The site on ECT2 poses an awkward chemical problem: a largely helical surface, crowded with glutamates, also exposes tryptophan, methionine and isoleucine side chains. A binder has to cover the greasy parts without stranding the charges. Ours is a nanobody, numbered sequentially along its chain and not by an antibody scheme. All structures and effects on binding here are computed, not measured.

Target: MHHHHHHSSGRENLYFQGVPPFQDCILSFLGFSDEEKTNMEEMTEMQGGKYLPLGDERCTHLVVEENIVKDLPFEPSKKLYVVKQEWFWGSIQMDARAGETMYLYEKANTPE

Starting nanobody: EVQLVESGGGLVQAGGSLRLSCVASGIIVEITPLAWYRQPPGNERDWVATIYGGLTRYADSVKGRFTVSRDNAKNTLYLQMNSLEPEDTATYYCWDPSRRIWGQGTLVTVSS

Predicted complex (target, then binder):
Amino acid sequence: MHHHHHHSSGRENLYFQGVPPFQDCILSFLGFSDEEKTNMEEMTEMQGGKYLPLGDERCTHLVVEENIVKDLPFEPSKKLYVVKQEWFWGSIQMDARAGETMYLYEKANTPE
Amino acid sequence: EVQLVESGGGLVQAGGSLRLSCVASGIIVEITPLAWYRQPPGNERDWVATIYGGLTRYADSVKGRFTVSRDNAKNTLYLQMNSLEPEDTATYYCWDPSRRIWGQGTLVTVSS
Repeated sequence: MHHHHHHSSGRENLYFQGVPPFQDCILSFLGFSDEEKTNMEEMTEMQGGKYLPLGDERCTHLVVEENIVKDLPFEPSKKLYVVKQEWFWGSIQMDARAGETMYLYEKANTPE
Repeated sequence: EVQLVESGGGLVQAGGSLRLSCVASGIIVEITPLAWYRQPPGNERDWVATIYGGLTRYADSVKGRFTVSRDNAKNTLYLQMNSLEPEDTATYYCWDPSRRIWGQGTLVTVSS
């Protein structure tokens, strides 16, 4: 079954490879300096994800530096994962999306 | 148990060079995202560089002067610092962000 058509040349460069760590993830960041955030945003794209500004409702994850962030500047929706940076770097290290529940930001981001 | 131990700090004249080492145990440097940070006296800790695999990123203030490298056989991360300036005076730390582990730090003093 030809998939559809003319694939350009290289046979199936990723064709149907394994899933990058941040595929389908849209990240935002809180508690990082501008240079740190830029580095993490570049890593996000390299790992198959996207990023948007803090508070954008399309974000799937908010990555926080827990040593800096004592309170969130908004109430996160139930659909937003608010995670410590260990989730981000751990996913990169293992080359797979880490389970968010092991890395949730303190009680401030979980309902009771 | 994971430990990061920095060494190689000291007093150096402006324009000079110095190489810092970070010896790791309990993790494998080759496959772990690692970073260098520095804390100037009386200031917050600043990101300096990150290495993962063959990819390195640097803060703008050190690009072209600092280089991160590894010796996988010694499980050691290095920071080569050239063209040092008084503004580079700081305690330098090795950091494993996926595990949130800091080394003890090594002091670099650059005199004019």

In the starting model, the binder's P33, T50, P97 and S98 gather around the target's W89, while T32, S98 and R99 hydrogen-bond to the target's Q93. In CDR2, Y52 and L55 meet the target's I92 and M46. The binder's R57 pairs with the target's E42, and its R100 with E65, E66 and E86. Framework residues Y37, W47 and D60 face the helix carrying the target's E35 and E36. All mutations are in the binder, and each mutant is built from, and compared with, the best design so far.

It would seem that L55I+R100K leaves predicted affinity much lower. L55 in CDR2 lies against the target's M46, and R100 in CDR3 reaches its glutamate cluster. Isoleucine branches closer to the backbone, and lysine keeps the charge but gives up the broad guanidinium group. The mutant has no reliable docked model, so neither its new contacts nor the responsible mutation can be identified.

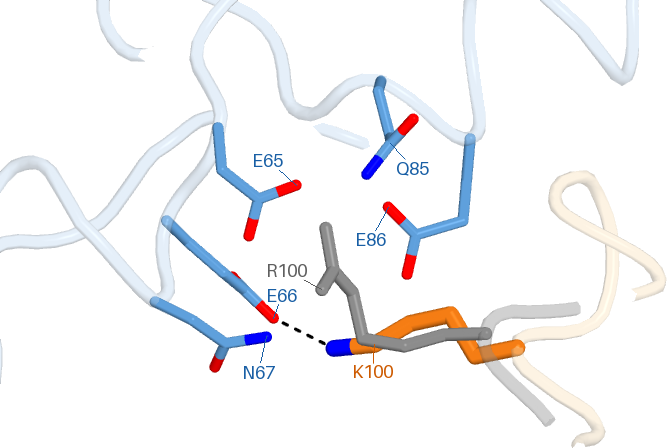
R100K near the target's E65, E66 and E86, with the old side chain gray, the new one orange and target residues blue. In every panel, a dashed line is a polar contact in that particular model; the discussion ignores those that don't recur across predictions.

In the W95Y+R99T mutant, the modelled interaction is greatly weakened, and no dependable pose emerges. Both positions are in CDR3, where W95 only grazes the target's Q85 and R99 hydrogen-bonds to its Q93. Threonine may be too short for that bond, but the smaller ring at 95 could equally disturb the loop's support.

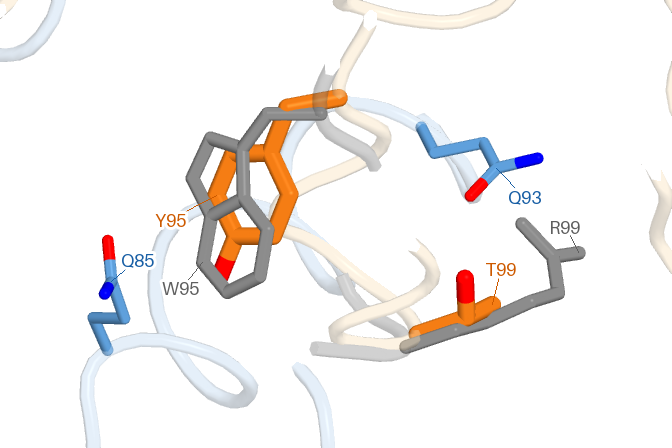
W95Y and R99T with the target's Q85 and Q93.

The binder is next changed by P97E+R100N, and a severe impairment is predicted, with no convincing placement on the target. P97 offers a rigid, nonpolar ring to the target's W89, and R100 offers positive charge to its glutamates. Adding an acid while removing a base plausibly suits this acidic surface poorly.

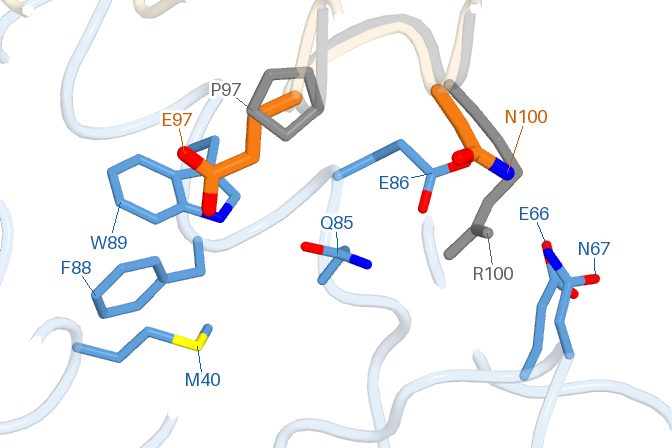
P97E and R100N, laid onto the earlier pose, near the target's E66, E86 and W89.

Setting T32N+Y52F against the best design so far gives the latter a large predicted advantage. T32 in CDR1 touches and hydrogen-bonds to the target's Q93, while Y52 rests on its I92 and bonds to that residue's backbone. Phenylalanine lacks the hydroxyl, and asparagine changes the shape at 32. With the mutant's pose uncertain, I can't separate these effects.

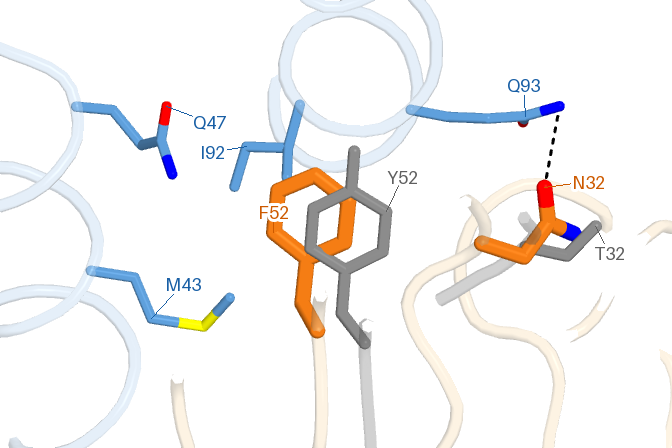
T32N and Y52F near the target's I92 and Q93.

With P33I+S98N, binding would probably be compromised, though the predicted loss is less severe. P33 in CDR1 and S98 in CDR3 both contact the target's W89 and Q93. The replacements are larger, and asparagine brings an amide up to an aromatic face. Crowding or mismatched polarity could be at work, but the model is too uncertain to say.

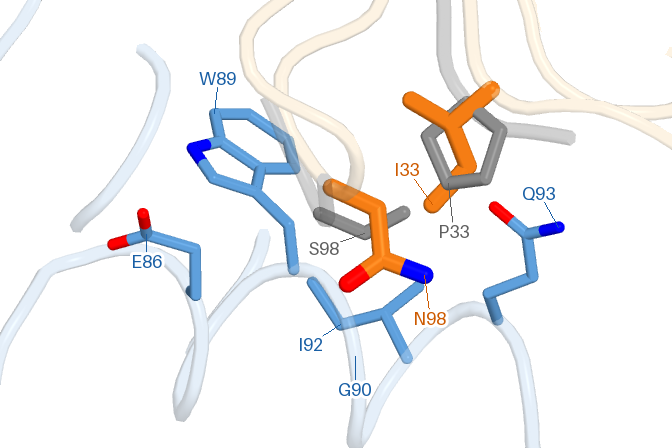
P33I and S98N around the target's W89 and Q93.

T50S+R100V appears to leave computed affinity far lower, without a trustworthy pose. Serine removes a methyl group from T50, which sits in CDR2 against the target's W89, and valine cannot form the salt bridges of R100. Either loss could matter.

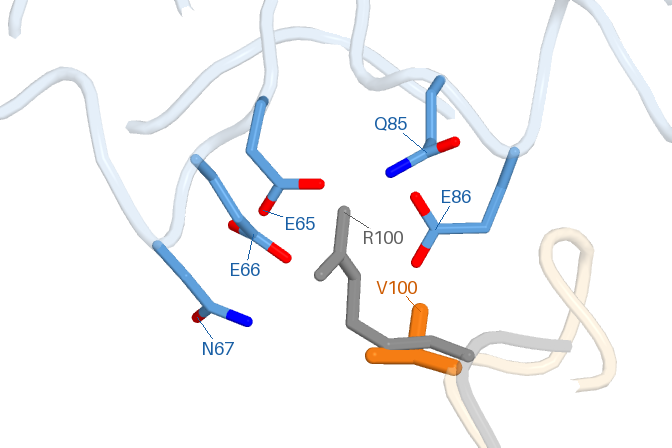
R100V, laid onto the earlier pose, beside the target's E65, E66 and E86.

In the R57K+S98D mutant, the predicted interaction is sharply weakened and the docking unresolved. R57 in CDR2 lies along the target's N39 and pairs with its E42, a charge pairing that lysine could in principle keep. Aspartate at 98 would put negative charge beside the target's W89, on an already acidic face. That looks unfavorable, although this pair doesn't isolate it.

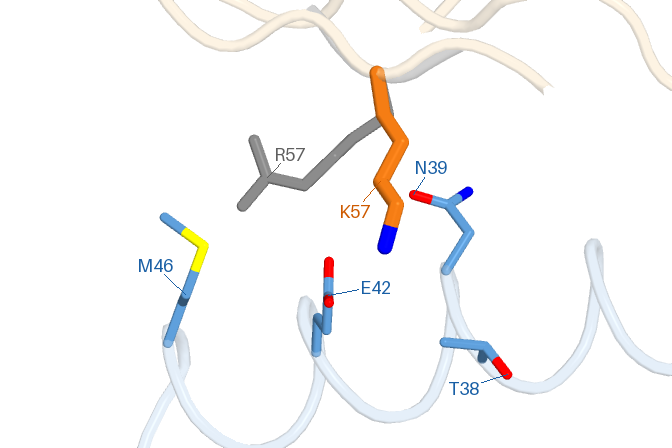
R57K, laid onto the earlier pose, near the target's N39 and E42.

The single change A59N brings a large predicted impairment. A59, at the end of CDR2, makes only glancing contact with the target's E35, and the mutant cannot be placed reliably. There may be little room for a larger side chain, but the contacts don't explain a loss this big.

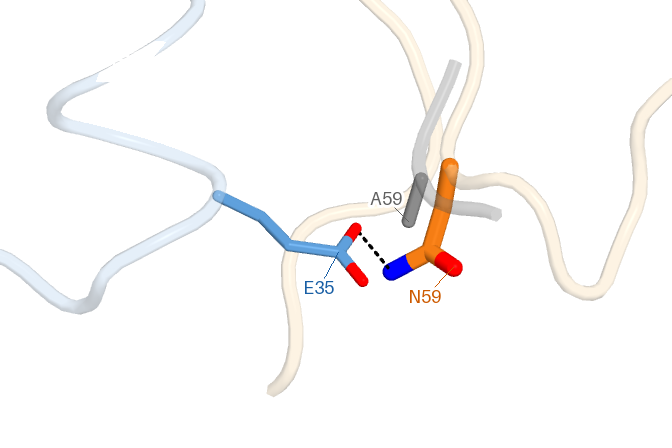
A59N beside the target's E35.

Between Y52F+R100K and the best design so far, the prediction strongly favors the existing design. The mutant lacks both the hydroxyl that bonds to the backbone of the target's I92 and the guanidinium facing its glutamates, and it finds no credible pose. Each mutation has appeared before, but always with a partner, so the blame stays unassigned.

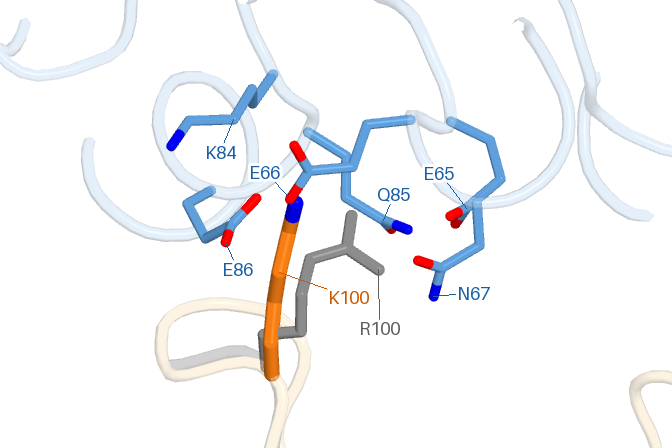
R100K, laid onto the earlier pose, among the target's E65, E66, K84 and E86.

If T50K were made, binding would be expected to suffer badly. The compact threonine sits against the target's W89, and the lysine mutant yields no reliable complex. I infer that a long, charged side chain fits poorly in this packed spot, however acidic the wider surface is.

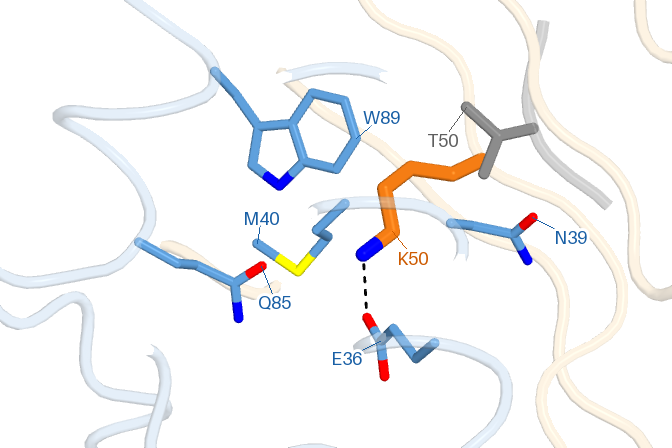
T50K near the target's E36, N39 and W89.

It would seem that I31L+R100L leaves predicted affinity much lower, with the pose again uncertain. I31 in CDR1 only brushes the target's Q93, whereas leucine at 100 offers plain hydrocarbon to carboxylates that had a charged partner. The latter is the likelier cause on chemical grounds, though I31L is not tested alone.

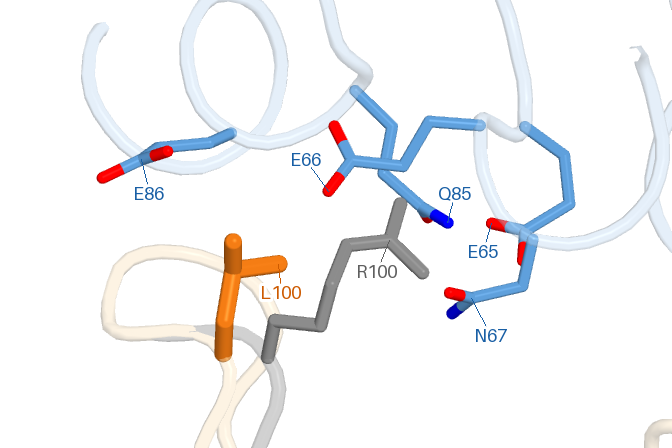
R100L facing the target's E65, E66 and E86.

In the S98V mutant, the modelled interaction is strengthened. Serine touches the target's W89 and hydrogen-bonds to its Q93; valine gives up that bond and packs against W89, G90 and Q93. Elsewhere, the binder's I31 backbone gains a hydrogen bond to Q93, and R100 gains one to the target's N67. A small nonpolar group seems to fit here better than a polar one, consistent with the asparagine and aspartate mutants. S98V is carried forward.

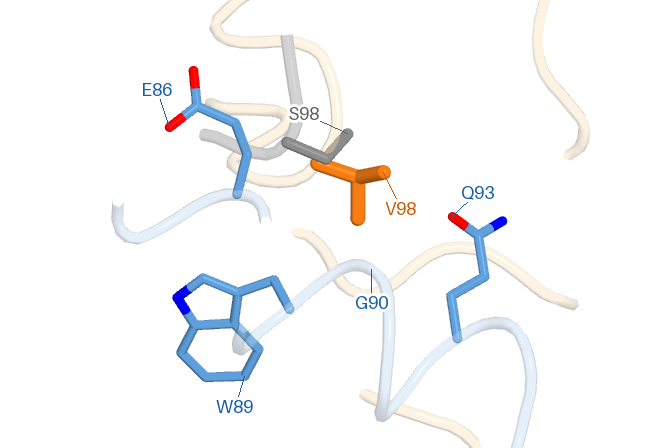
S98V with the target's W89, G90 and Q93.

The binder, now carrying V98, is changed by R100K alone, and the computed result is impairment. Lysine retains salt bridges to the target's E66 and E86 but loses the E65 bridge, the packing against E66 and the N67 hydrogen bond. The binder's I31 also loses its bond to Q93, although Y52 gains contact with the target's M43. Charge alone seems insufficient: arginine can spread its hydrogen bonds across several partners. R100 stays.

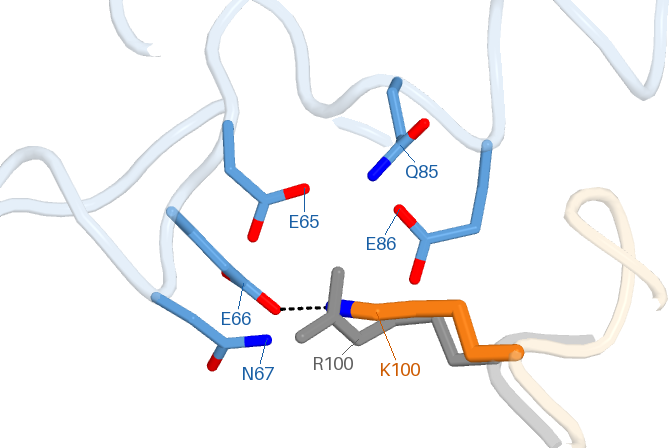
R100K with the target's E65, E66, N67 and E86.

G53K against the best design so far comes out with a predicted advantage to the mutant. Neither glycine nor lysine at this CDR2 position holds a steady contact with the target, and R100 loses its bond to the target's N67. The contacts don't account for the gain; long-range attraction to an acidic surface is one possibility. K53 joins V98 in the design.

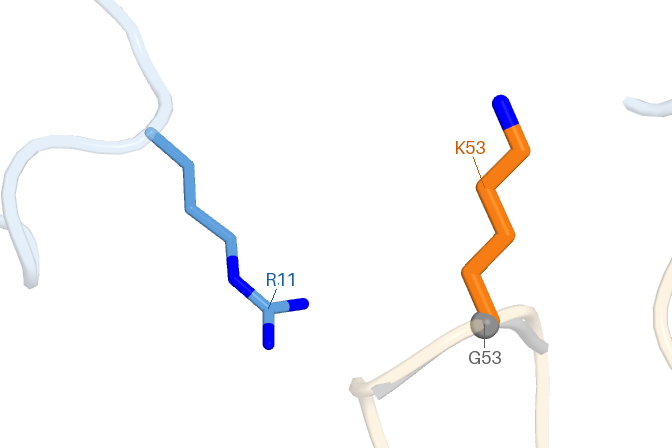
G53K with the target's R11.

With I31Y+P33V, binding would probably improve, according to the model. V33 keeps proline's packing against the target's W89 and Q93 and adds a backbone hydrogen bond to Q93, plausibly through the amide hydrogen that proline lacks. Y31 only skims Q93, and the bonds to it from binder positions 31 and 32 disappear. Meanwhile, the binder's L55 and R57 settle against the target's M43, and R57 against E42. Isoleucine at 33 offered the same amide hydrogen, so its extra bulk or its partner S98N may explain that earlier loss. Both mutations are kept, and they share the credit.

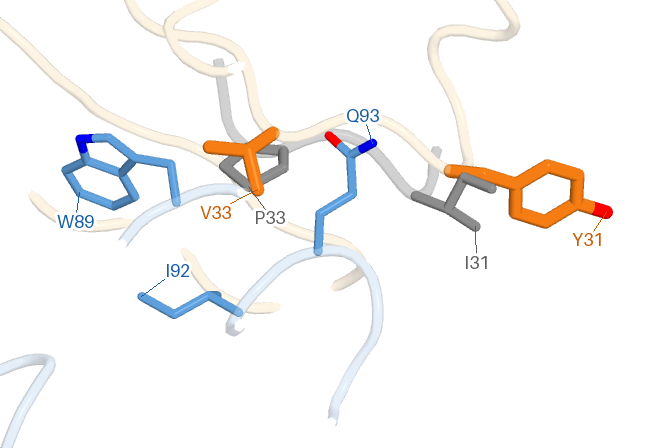
I31Y and P33V near the target's W89, I92 and Q93.

L55G+R99N appears to leave predicted affinity higher. Glycine abandons leucine's packing against the target's M43 and M46, and asparagine makes no steady contact where R99 by now only grazes Q93. The binder's Y52 picks up M43, while losing its contact with Q93 and its bond to the I92 backbone. R57 no longer packs against the target's E42, but K53 now forms a salt bridge with its D95. Glycine may let CDR2 settle differently, though the two mutations are not separated. Both are retained.

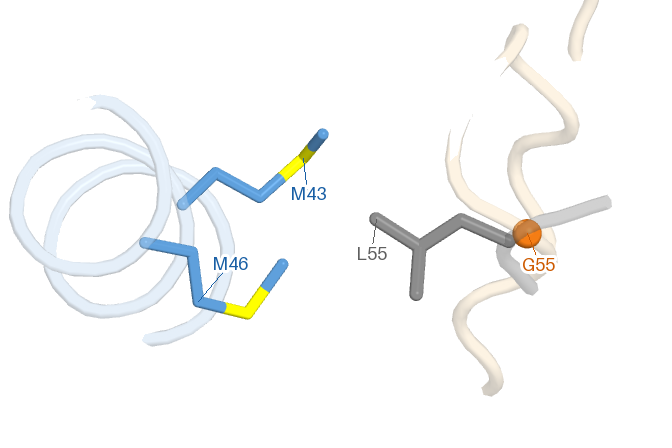
L55G beside the target's M43 and M46.

The best design overall is therefore I31Y+P33V+G53K+L55G+S98V+R99N. It is predicted to bind far better than the starting nanobody, and its interface is modelled with confidence.

Final nanobody: EVQLVESGGGLVQAGGSLRLSCVASGIIVEYTVLAWYRQPPGNERDWVATIYKGGTRYADSVKGRFTVSRDNAKNTLYLQMNSLEPEDTATYYCWDPVNRIWGQGTLVTVSS

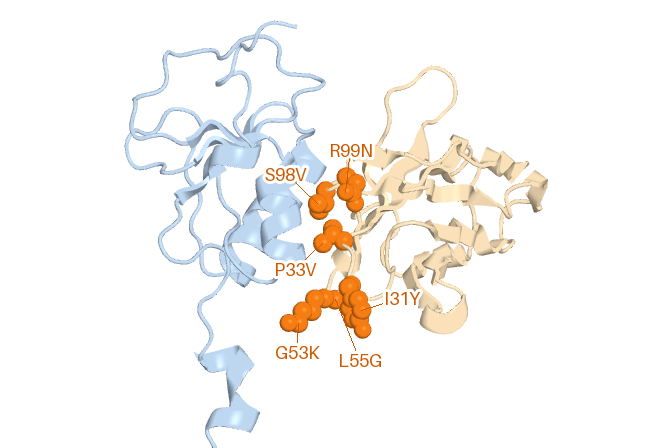
The final complex, with the target pale blue, the binder pale orange and side chains that differ from the start as orange spheres.

The predictions favor compact side chains around the target's W89, supplied by the binder's V33, T50, P97 and V98, with valine at 98 the clearest single lesson. The target's Q93 can be met by a backbone hydrogen bond from position 33. Around this core they favor positive charge: arginine at 100 for the target's E66 and E86, R57 for its E42, and K53 within reach of its D95. The binder's Y52 covers M43 and I92 with its ring, while the untested framework residues Y37, W47 and D60 stay against the E35–E36 end of the site.

The binder's L55 packing, the R99 bond and the Y52 backbone contact are all absent from the final model, so none looks indispensable. The predictions argue most directly against lysine at 50 or 100 and asparagine at 59. Less firmly, since these came only in pairs, they discourage uncharged residues at 100 and acidic or amide side chains at 97 and 98, next to the target's tryptophan.